Researcher: The site on this Rieske domain-containing protein from Flavobacteriaceae is mostly loop, mixing prolines and other nonpolar side chains with charges of both signs. How does an antibody Fv complement such a surface?

Target: MKPYLYLFISLAFMACSKNSVDENCNFIPNIGVNESFNLVFEPFSRLSIGTSIYVPNYGYRGIFITNTGSGYVAFEATDPNHIPSPCSKLTLSGNNAICGCEDANTYNLFTGLPVNNSELRCRLKEYRAEKTGNTLRVYN

Starting design: VH: EVQLQESGPSLVKPSQTLSLTCSVTGDSITKGRWSWIRKFPGNKLEYMGYIAARGRTYYHPSLKSRISITRDTSKNQHYLQLSSVTTEDTATYYCANSIPKYWGEGTLVTVSA VL: DIVLTQSPATLSVTPGDSVSLSCRASQSVSMGLHWYQQKSHESPRLLIKYATTLESGIPSRFSGSGSGTDFTLSINSVETEDFGMYFCQQDFDDPLTFGGGTKLEIK

Co-folded model of the target and the binder:
């Protein structure tokens, strides 16, 4: 087996749970995000362990950030199980994100997974979130 | 390849209900988003509404009291009903899929006494 | 309602010219703007989705740019098959709306 092929197989294993993209789940425009947030200042100072916040004006309809206790996760505030529309904006409710459409698709903001409908194929669109000191970098 | 075809009457009298059928081939109507869009004389387009994969509907607010979009998954068809029509509802009616990406040929419906 | 204002209403050009068509939104629609072409006696055809993404099967002479309120469809070296109507459409806010169109015609 060629070394280059071995390297690709290795990378696929490391990324298989987080980077798999279903073509039917890729409706949301891929808007670039590369922001550094200061965790000392509002609203990011409210990110205690187990809390989620909404940050407008990044990505397509904003982002959610959650402090999981072991790190930070960031998700797009657009329902991935709809073609984007005005109702498909997700609204923060505790540690859940709820779609404004009639079906009220609901997602866990720790995992990005649907919580109220097992037939939903798509998880939330994720942005990378990396903490260095008091800075949280959110990017894609 | 998804193909869509509108069918129904070309002439409707005022106060009646306009009923159109969209017949779909090449994919299942249980997937994606299925829309009705109309083009008025003078090249004005209006997004009327849609029915989504799980049967959820969206209607343009100005039409909400008069419009119904339904489907029959066994026939792979979706339907437009527009009640209480007036001459201002004269337009070419299109069914469409996705954003929309795929469009039917369109059917001219004239509302006239 | 978000009003999409397209300009010019009519654009007369010679094949080979490069042109830009404008769509201005009355409020920000972010990247939720799409461009369609409609030739005489044909159905609309999606050209550009989400402001900048060229739809599969559309010639590379078409491109889209802009975000927020100001959007441009560019055609590099217009071909004879490009003449017709061009519409922008937003699906960012309710109600979903179309622009009034630009007619691209031969000079």
């Amino acid at each position: 087996m060629k070394p280059y092929l071995y390297l690709f197989i290795s990378l696929a294993f490391m990324a298989c749970s987080k980077n798999s993209v279903d073509e039917n789940c890729n409706f949301i425009p891929n808007i670039g995000v590369n922001e550094s947030f200061n965790l000392v200042f509002e609203p990011f100072s409210r990110l205690s362990i187990g809390t989620s916040i909404y940050v407008p004006n990044y990505g397509y309809r904003g982002i959610f950030i959650t402090n999981t206790g072991s790190g930070y996760v960031a998700f797009e505030a657009t329902d991935p199980n709809h073609i984007p529309s005005p109702c498909s904006k997700l609204t923060l409710s505790g540690n859940n994100a709820i779609c404004g459409c009639e079906d009220a698709n609901t997602y866990n903001l720790f995992t990005g997974l649907p919580v109220n409908n097992s037939e939903l194929r798509c998880r939330l669109k994720e942005y990378r979130a990396e903490k260095t000191g008091n800075t949280l970098r959110v990017y894609n | 390849e998804v193909q869509l075809q509108e069918s129904g009457p070309s002439l409707v009298k005022p106060s009646q209900t306009l009923s159109l059928t969209c017949s779909v081939t090449g994919d299942s109507i249980t997937k994606g988003r299925w829309s009705w869009i109309r083009k008025f004389p003078g090249n004005k387009l209006e997004y009327m509404g849609y029915i989504a994969a799980r049967g959820r509907t969206y209607y343009h607010p100005s039409l909400k009291s008069r419009i119904s979009i339904t489907r029959d998954t066994s026939k792979n068809q979706h339907y437009l009903q527009l009640s209480s029509v007036t001459t201002e509802d004269t337009a070419t009616y299109y069914c469409a899929n996705s954003i929309p990406k795929y469009w039917g040929e369109g059917t001219l419906v004239t509302v006239s006494a | 309602d978000i009003v999409l204002t397209q300009s010019p209403a009519t654009l007369s050009v010679t094949p080979g010219d490069s042109v830009s068509l404008s769509c201005r939104a009355s409020q920000s629609v972010s990247m939720g703007l799409h461009w369609y072409q409609q030739k005489s006696h044909e159905s609309p055809r999606l050209l550009i989705k989400y402001a900048t993404t060229l739809e599969s099967g559309i010639p590379s002479r078409f491109s889209g740019s802009g975000s927020g309120t100001d959007f441009t469809l560019s055609i590099n070296s217009v071909e004879t098959e490009d003449f017709g109507m061009y519409f922008c459409q937003q699906d960012f806010d309710d109600p979903l709306t179309f622009g009034g169109g630009t007619k691209l015609e031969i000079k």

Modeller: All the structures and binding changes here are computed, with none measured in the lab. Numbering runs sequentially along each chain. Initially, heavy R33, R54 and R56 rest against target I83, D103 and E102, respectively. Light M31 meets target I31 and Y60, light Y50 meets target P29 and P84, light F92 meets target Y60 and R61, and light D94 and L96 meet target P86.

Researcher: How would you classify the effect of light G32N+Y50S on binding?

Modeller: A large predicted decrease. Light G32 only grazes target Y60 and light Y50 covers two prolines, but the mutant has no reliable placement. Crowding at 32 or losing the ring at 50 could be responsible.

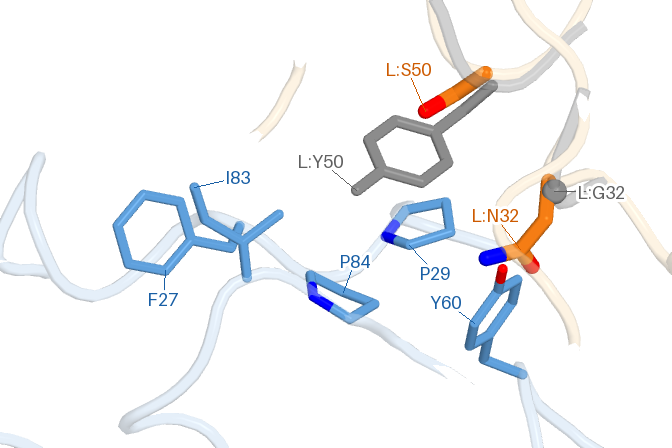
Light G32N+Y50S overlaid on the earlier pose near target P29, Y60 and P84, with old side chains gray, new ones orange and target residues blue. In every panel, a dashed line is a polar contact in that particular model; the text follows the consensus of the predictions, so the two can differ.

Researcher: Does heavy R54N+R56N reduce binding?

Modeller: Yes, sharply, in the prediction. The arginines lie against target D103 and E102, and with asparagines no convincing complex forms. Removing two positive charges beside acidic residues is a plausible cause.

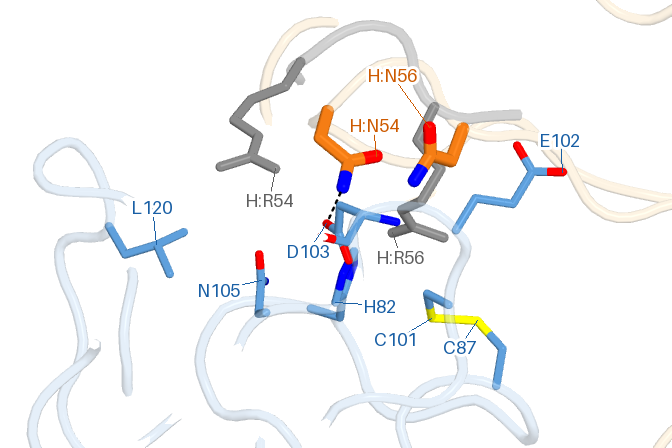
Heavy R54N+R56N near target E102 and D103.

Researcher: Is heavy A52G+R56K an upgrade over the running best?

Modeller: Yes, a predicted upgrade, and both edits carry forward. Heavy K56 keeps the positive charge and the contact with target E102, adding a hydrogen bond to it from its own backbone. Position 52 has no consistent contact either way. Glycine may help the loop settle, but the credit cannot be divided.

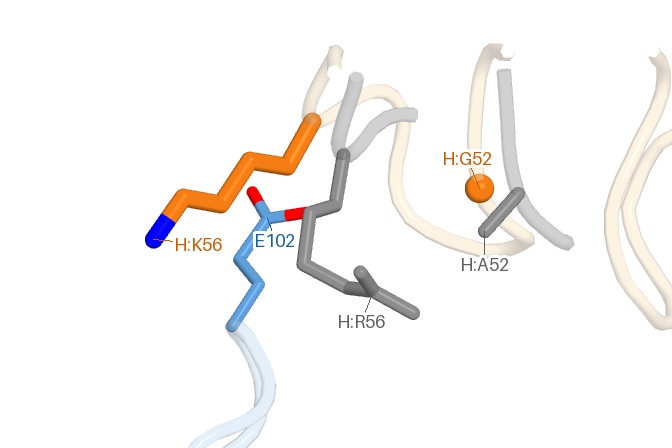
Heavy A52G+R56K by target E102, with the old binder overlaid on the new pose.

Researcher: Is the light F92L mutant worth pursuing?

Modeller: No, it is expected to bind far worse. Light F92 lies against target Y60 and R61, and its backbone hydrogen-bonds to R61. Leucine leaves the docking uncertain. It is still hydrophobic, so the flat aromatic face probably matters.

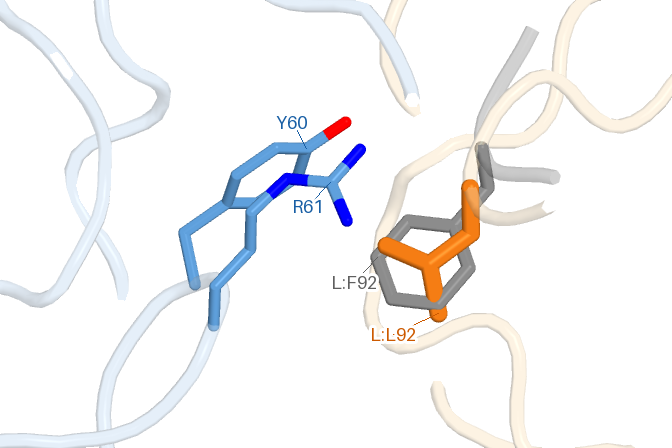
Light F92L beside target Y60 and R61.

Researcher: How would binding shift with light D91N?

Modeller: It would probably strengthen, so this joins the running best. The aspartate only brushes the target, whereas asparagine hydrogen-bonds to the backbone of target P84. Its amide can donate to a carbonyl, which a charged carboxylate cannot. Light Y50 also gains a hydrogen bond to that backbone, and light D93 forms a salt bridge with target R61.

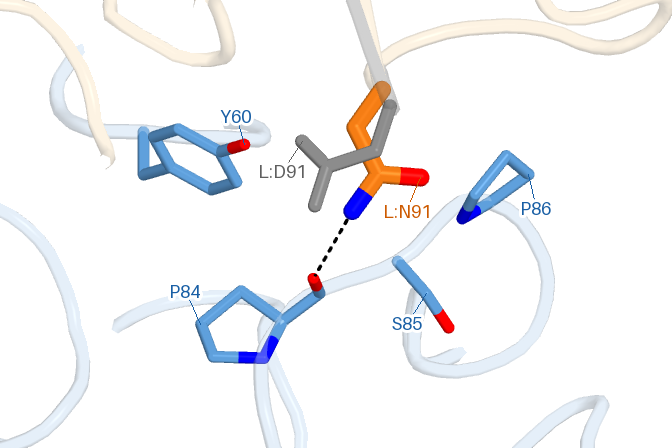
Light D91N among target Y60, P84, S85 and P86.

Researcher: Does heavy R54Y + light F92V increase binding, decrease it or leave it unchanged?

Modeller: Predicted binding decreases greatly. Heavy R54's contacts with target E102 and D103, and light F92's with target Y60 and R61, give way to an unsettled pose. Losing the ring at 92 might suffice, given the leucine result, but the charge at 54 goes too.

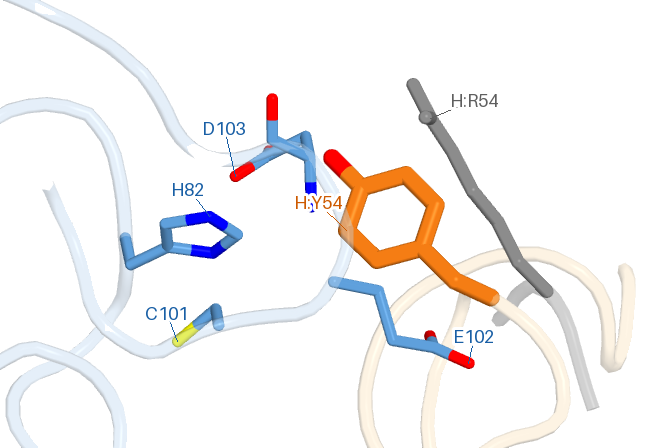
Heavy R54Y overlaid on the earlier pose near target E102 and D103.

Researcher: Does heavy A53G+S98E weaken binding?

Modeller: No, it increases predicted binding, and both edits are kept. Heavy 53 hydrogen-bonds through its backbone to target E102 before and after. Heavy E98 just reaches target I83, where serine has no lasting contact. Such small changes don't explain the gain.

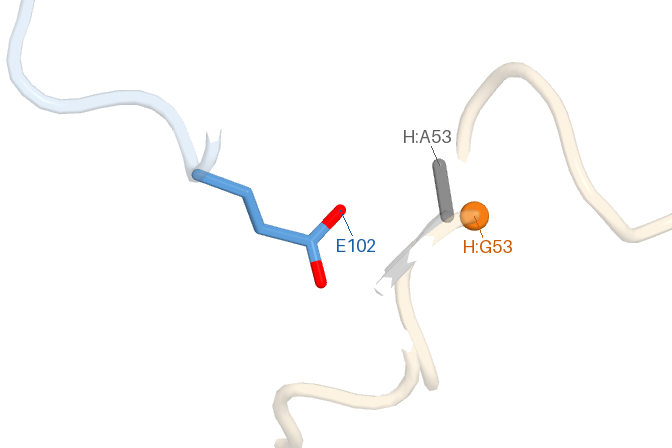
Heavy A53G beside target E102.

Researcher: Would light Y50P improve on the running best?

Modeller: No, it is a large predicted downgrade. Proline still touches target P29 but loses both the packing and the hydrogen bond at target P84, probably for lack of reach and a donor. Light N91 picks up target S85, while light S30 loses its hydrogen bond to the backbone of target Y60.

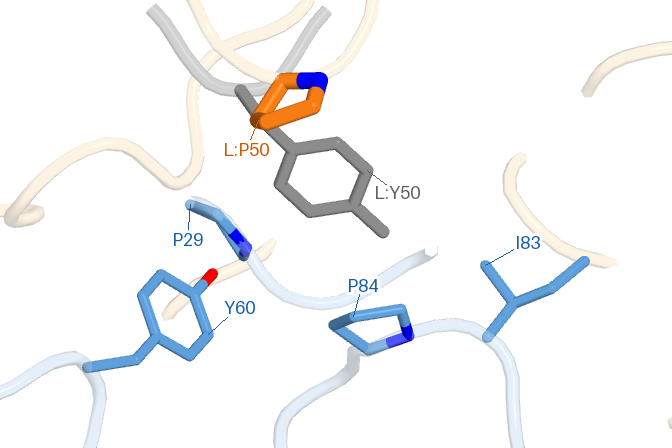
Light Y50P near target P29 and P84.

Researcher: Is heavy E98D + light Y50E worth taking further?

Modeller: No, its modelled binding is worse. Heavy D98 loses the faint touch on target I83. Light E50 keeps both prolines and adds packing and a hydrogen bond with target Y60, but drops the bond to target P84. Light N91 gains target S85, and light S30 stops packing against target Y60. A carboxylate may suit prolines poorly, though neither edit is isolated.

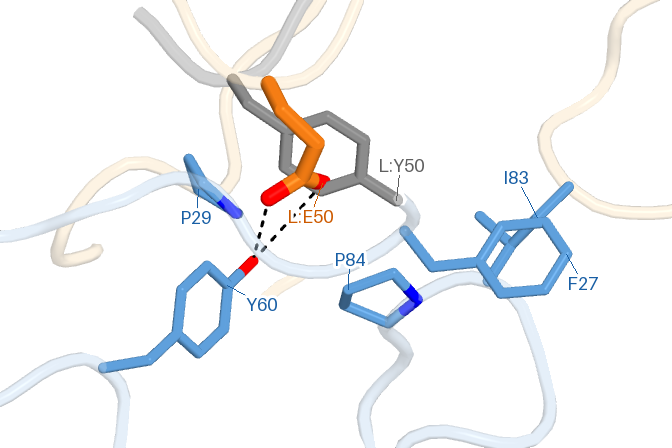
Light Y50E near target P29, Y60 and P84.

Researcher: What happens to binding with heavy R54Y + light D94L?

Modeller: It would likely weaken a great deal. Heavy Y54 retains the contacts with target E102 and D103, and light L94 still meets target P86. Elsewhere, light S30 and N91 lose their hydrogen bonds to the target backbone. Those losses, or the missing positive charge at 54, may account for it.

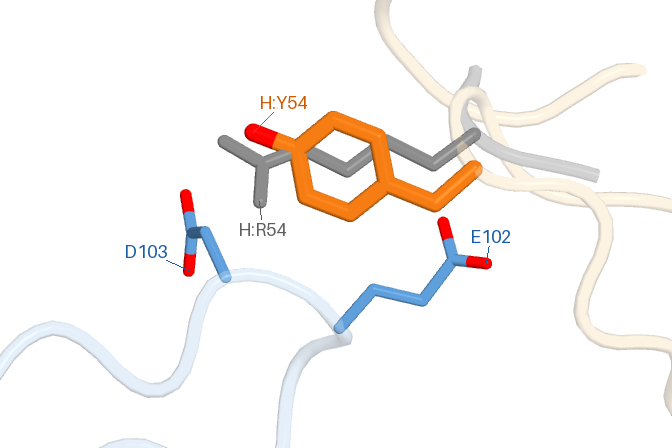
Heavy R54Y beside target E102 and D103.

Researcher: How do you classify light G32F?

Modeller: As a large decrease in predicted binding. Glycine skims target Y60, and phenylalanine leaves no dependable pose. Since this edit stands alone, it suggests that the position has little room or needs glycine's backbone flexibility.

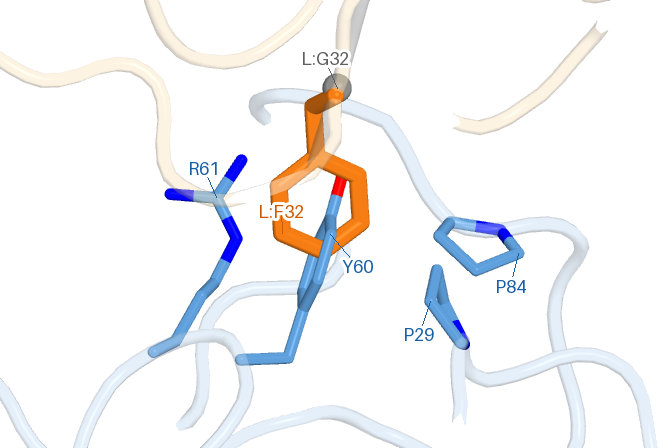
Light G32F overlaid on the earlier pose near target P29, Y60, R61 and P84.

Researcher: Does light Y50L reduce binding?

Modeller: Yes, the prediction is weaker. Leucine preserves packing on target P29 and P84 but has no hydroxyl to bond with P84's backbone. Light S30 and N91 lose their hydrogen bonds too, although N91 gains contact with target S85. Tyrosine seems to supply both a ring and a polar anchor.

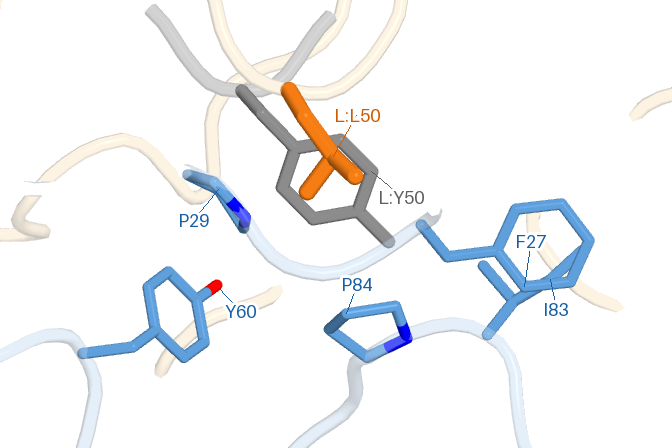
Light Y50L near target P29 and P84.

Researcher: Is heavy G53L + light G32D an upgrade?

Modeller: No, a steep predicted downgrade. Heavy G53 bonds to target E102 and light G32 sits lightly against target Y60, but the mutant finds no convincing arrangement. Either larger side chain could crowd its loop.

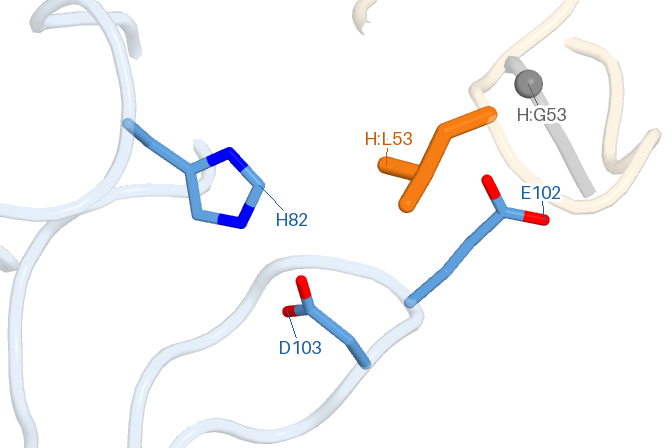
Heavy G53L near target H82, E102 and D103.

Researcher: Does light S30W+Y50I merit pursuit?

Modeller: No, it is predicted to bind much more weakly. The original residues pack against target Y60 and P84, respectively, and hydrogen-bond to their backbones. The replacements remove both hydroxyls and add bulk at 30, which may be why no trustworthy pose emerges.

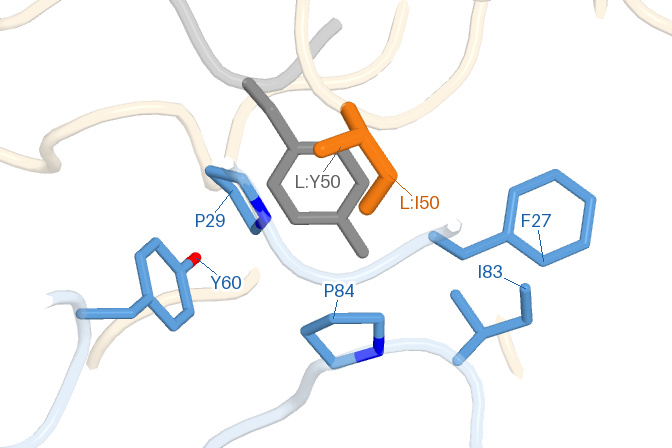
Light Y50I near target P29, Y60 and P84.

Researcher: How would binding respond to light F92I+L96K?

Modeller: It would probably fall a long way. Light F92 against target Y60 and R61, and light L96 against target P86, give way to uncertain docking. The ring is gone again, and lysine brings charge to a nonpolar contact, so either could contribute.

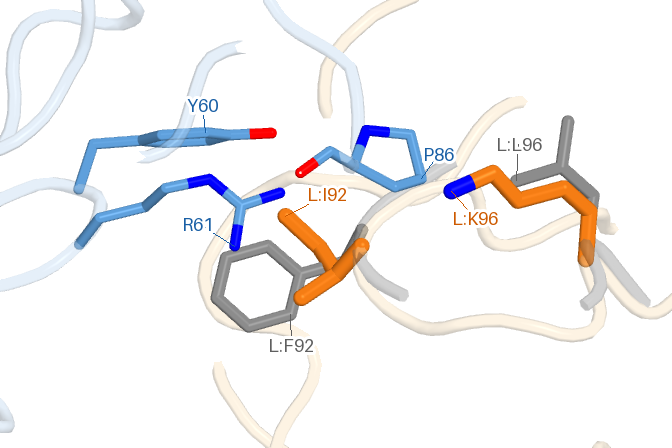
Light F92I+L96K overlaid on the earlier pose near target Y60, R61 and P86.

Researcher: Which design comes out best overall?

Modeller: The one with heavy A52G+A53G+R56K+S98E and light D91N. Its predicted binding is far better than the start's, with a confidently modelled interface.

Final design: VH: EVQLQESGPSLVKPSQTLSLTCSVTGDSITKGRWSWIRKFPGNKLEYMGYIGGRGKTYYHPSLKSRISITRDTSKNQHYLQLSSVTTEDTATYYCANEIPKYWGEGTLVTVSA VL: DIVLTQSPATLSVTPGDSVSLSCRASQSVSMGLHWYQQKSHESPRLLIKYATTLESGIPSRFSGSGSGTDFTLSINSVETEDFGMYFCQQNFDDPLTFGGGTKLEIK

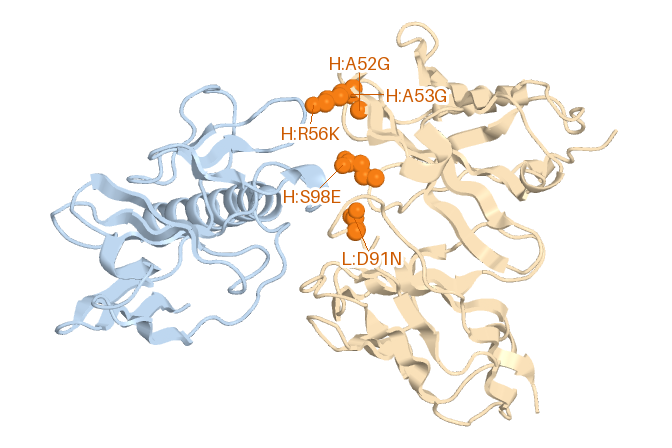
The final complex, with the target pale blue, the binder pale orange and side chains that differ from the start as orange spheres.

Researcher: What does this target want from a binder?

Modeller: The predictions favor aromatics at two light-chain positions: Y50 across target P29 and P84, and F92 against target Y60 and R61. Around them, they favor glycine at light 32 and a neutral donor, asparagine, at light 91. Light S30 bonds to the target backbone and light D93 pairs with target R61. Light M31, light L96 and heavy I99 add nonpolar packing, though their individual importance is untested.

At target E102, the favored arrangement is heavy 53 through 56 offering backbone hydrogen bonds, with glycine at 53 and positive side chains at 54 and 56. The evidence for those side chains comes only from combined edits.

The predictions argue against replacing either aromatic, enlarging light 32, or removing positive charge beside the target's acidic pair.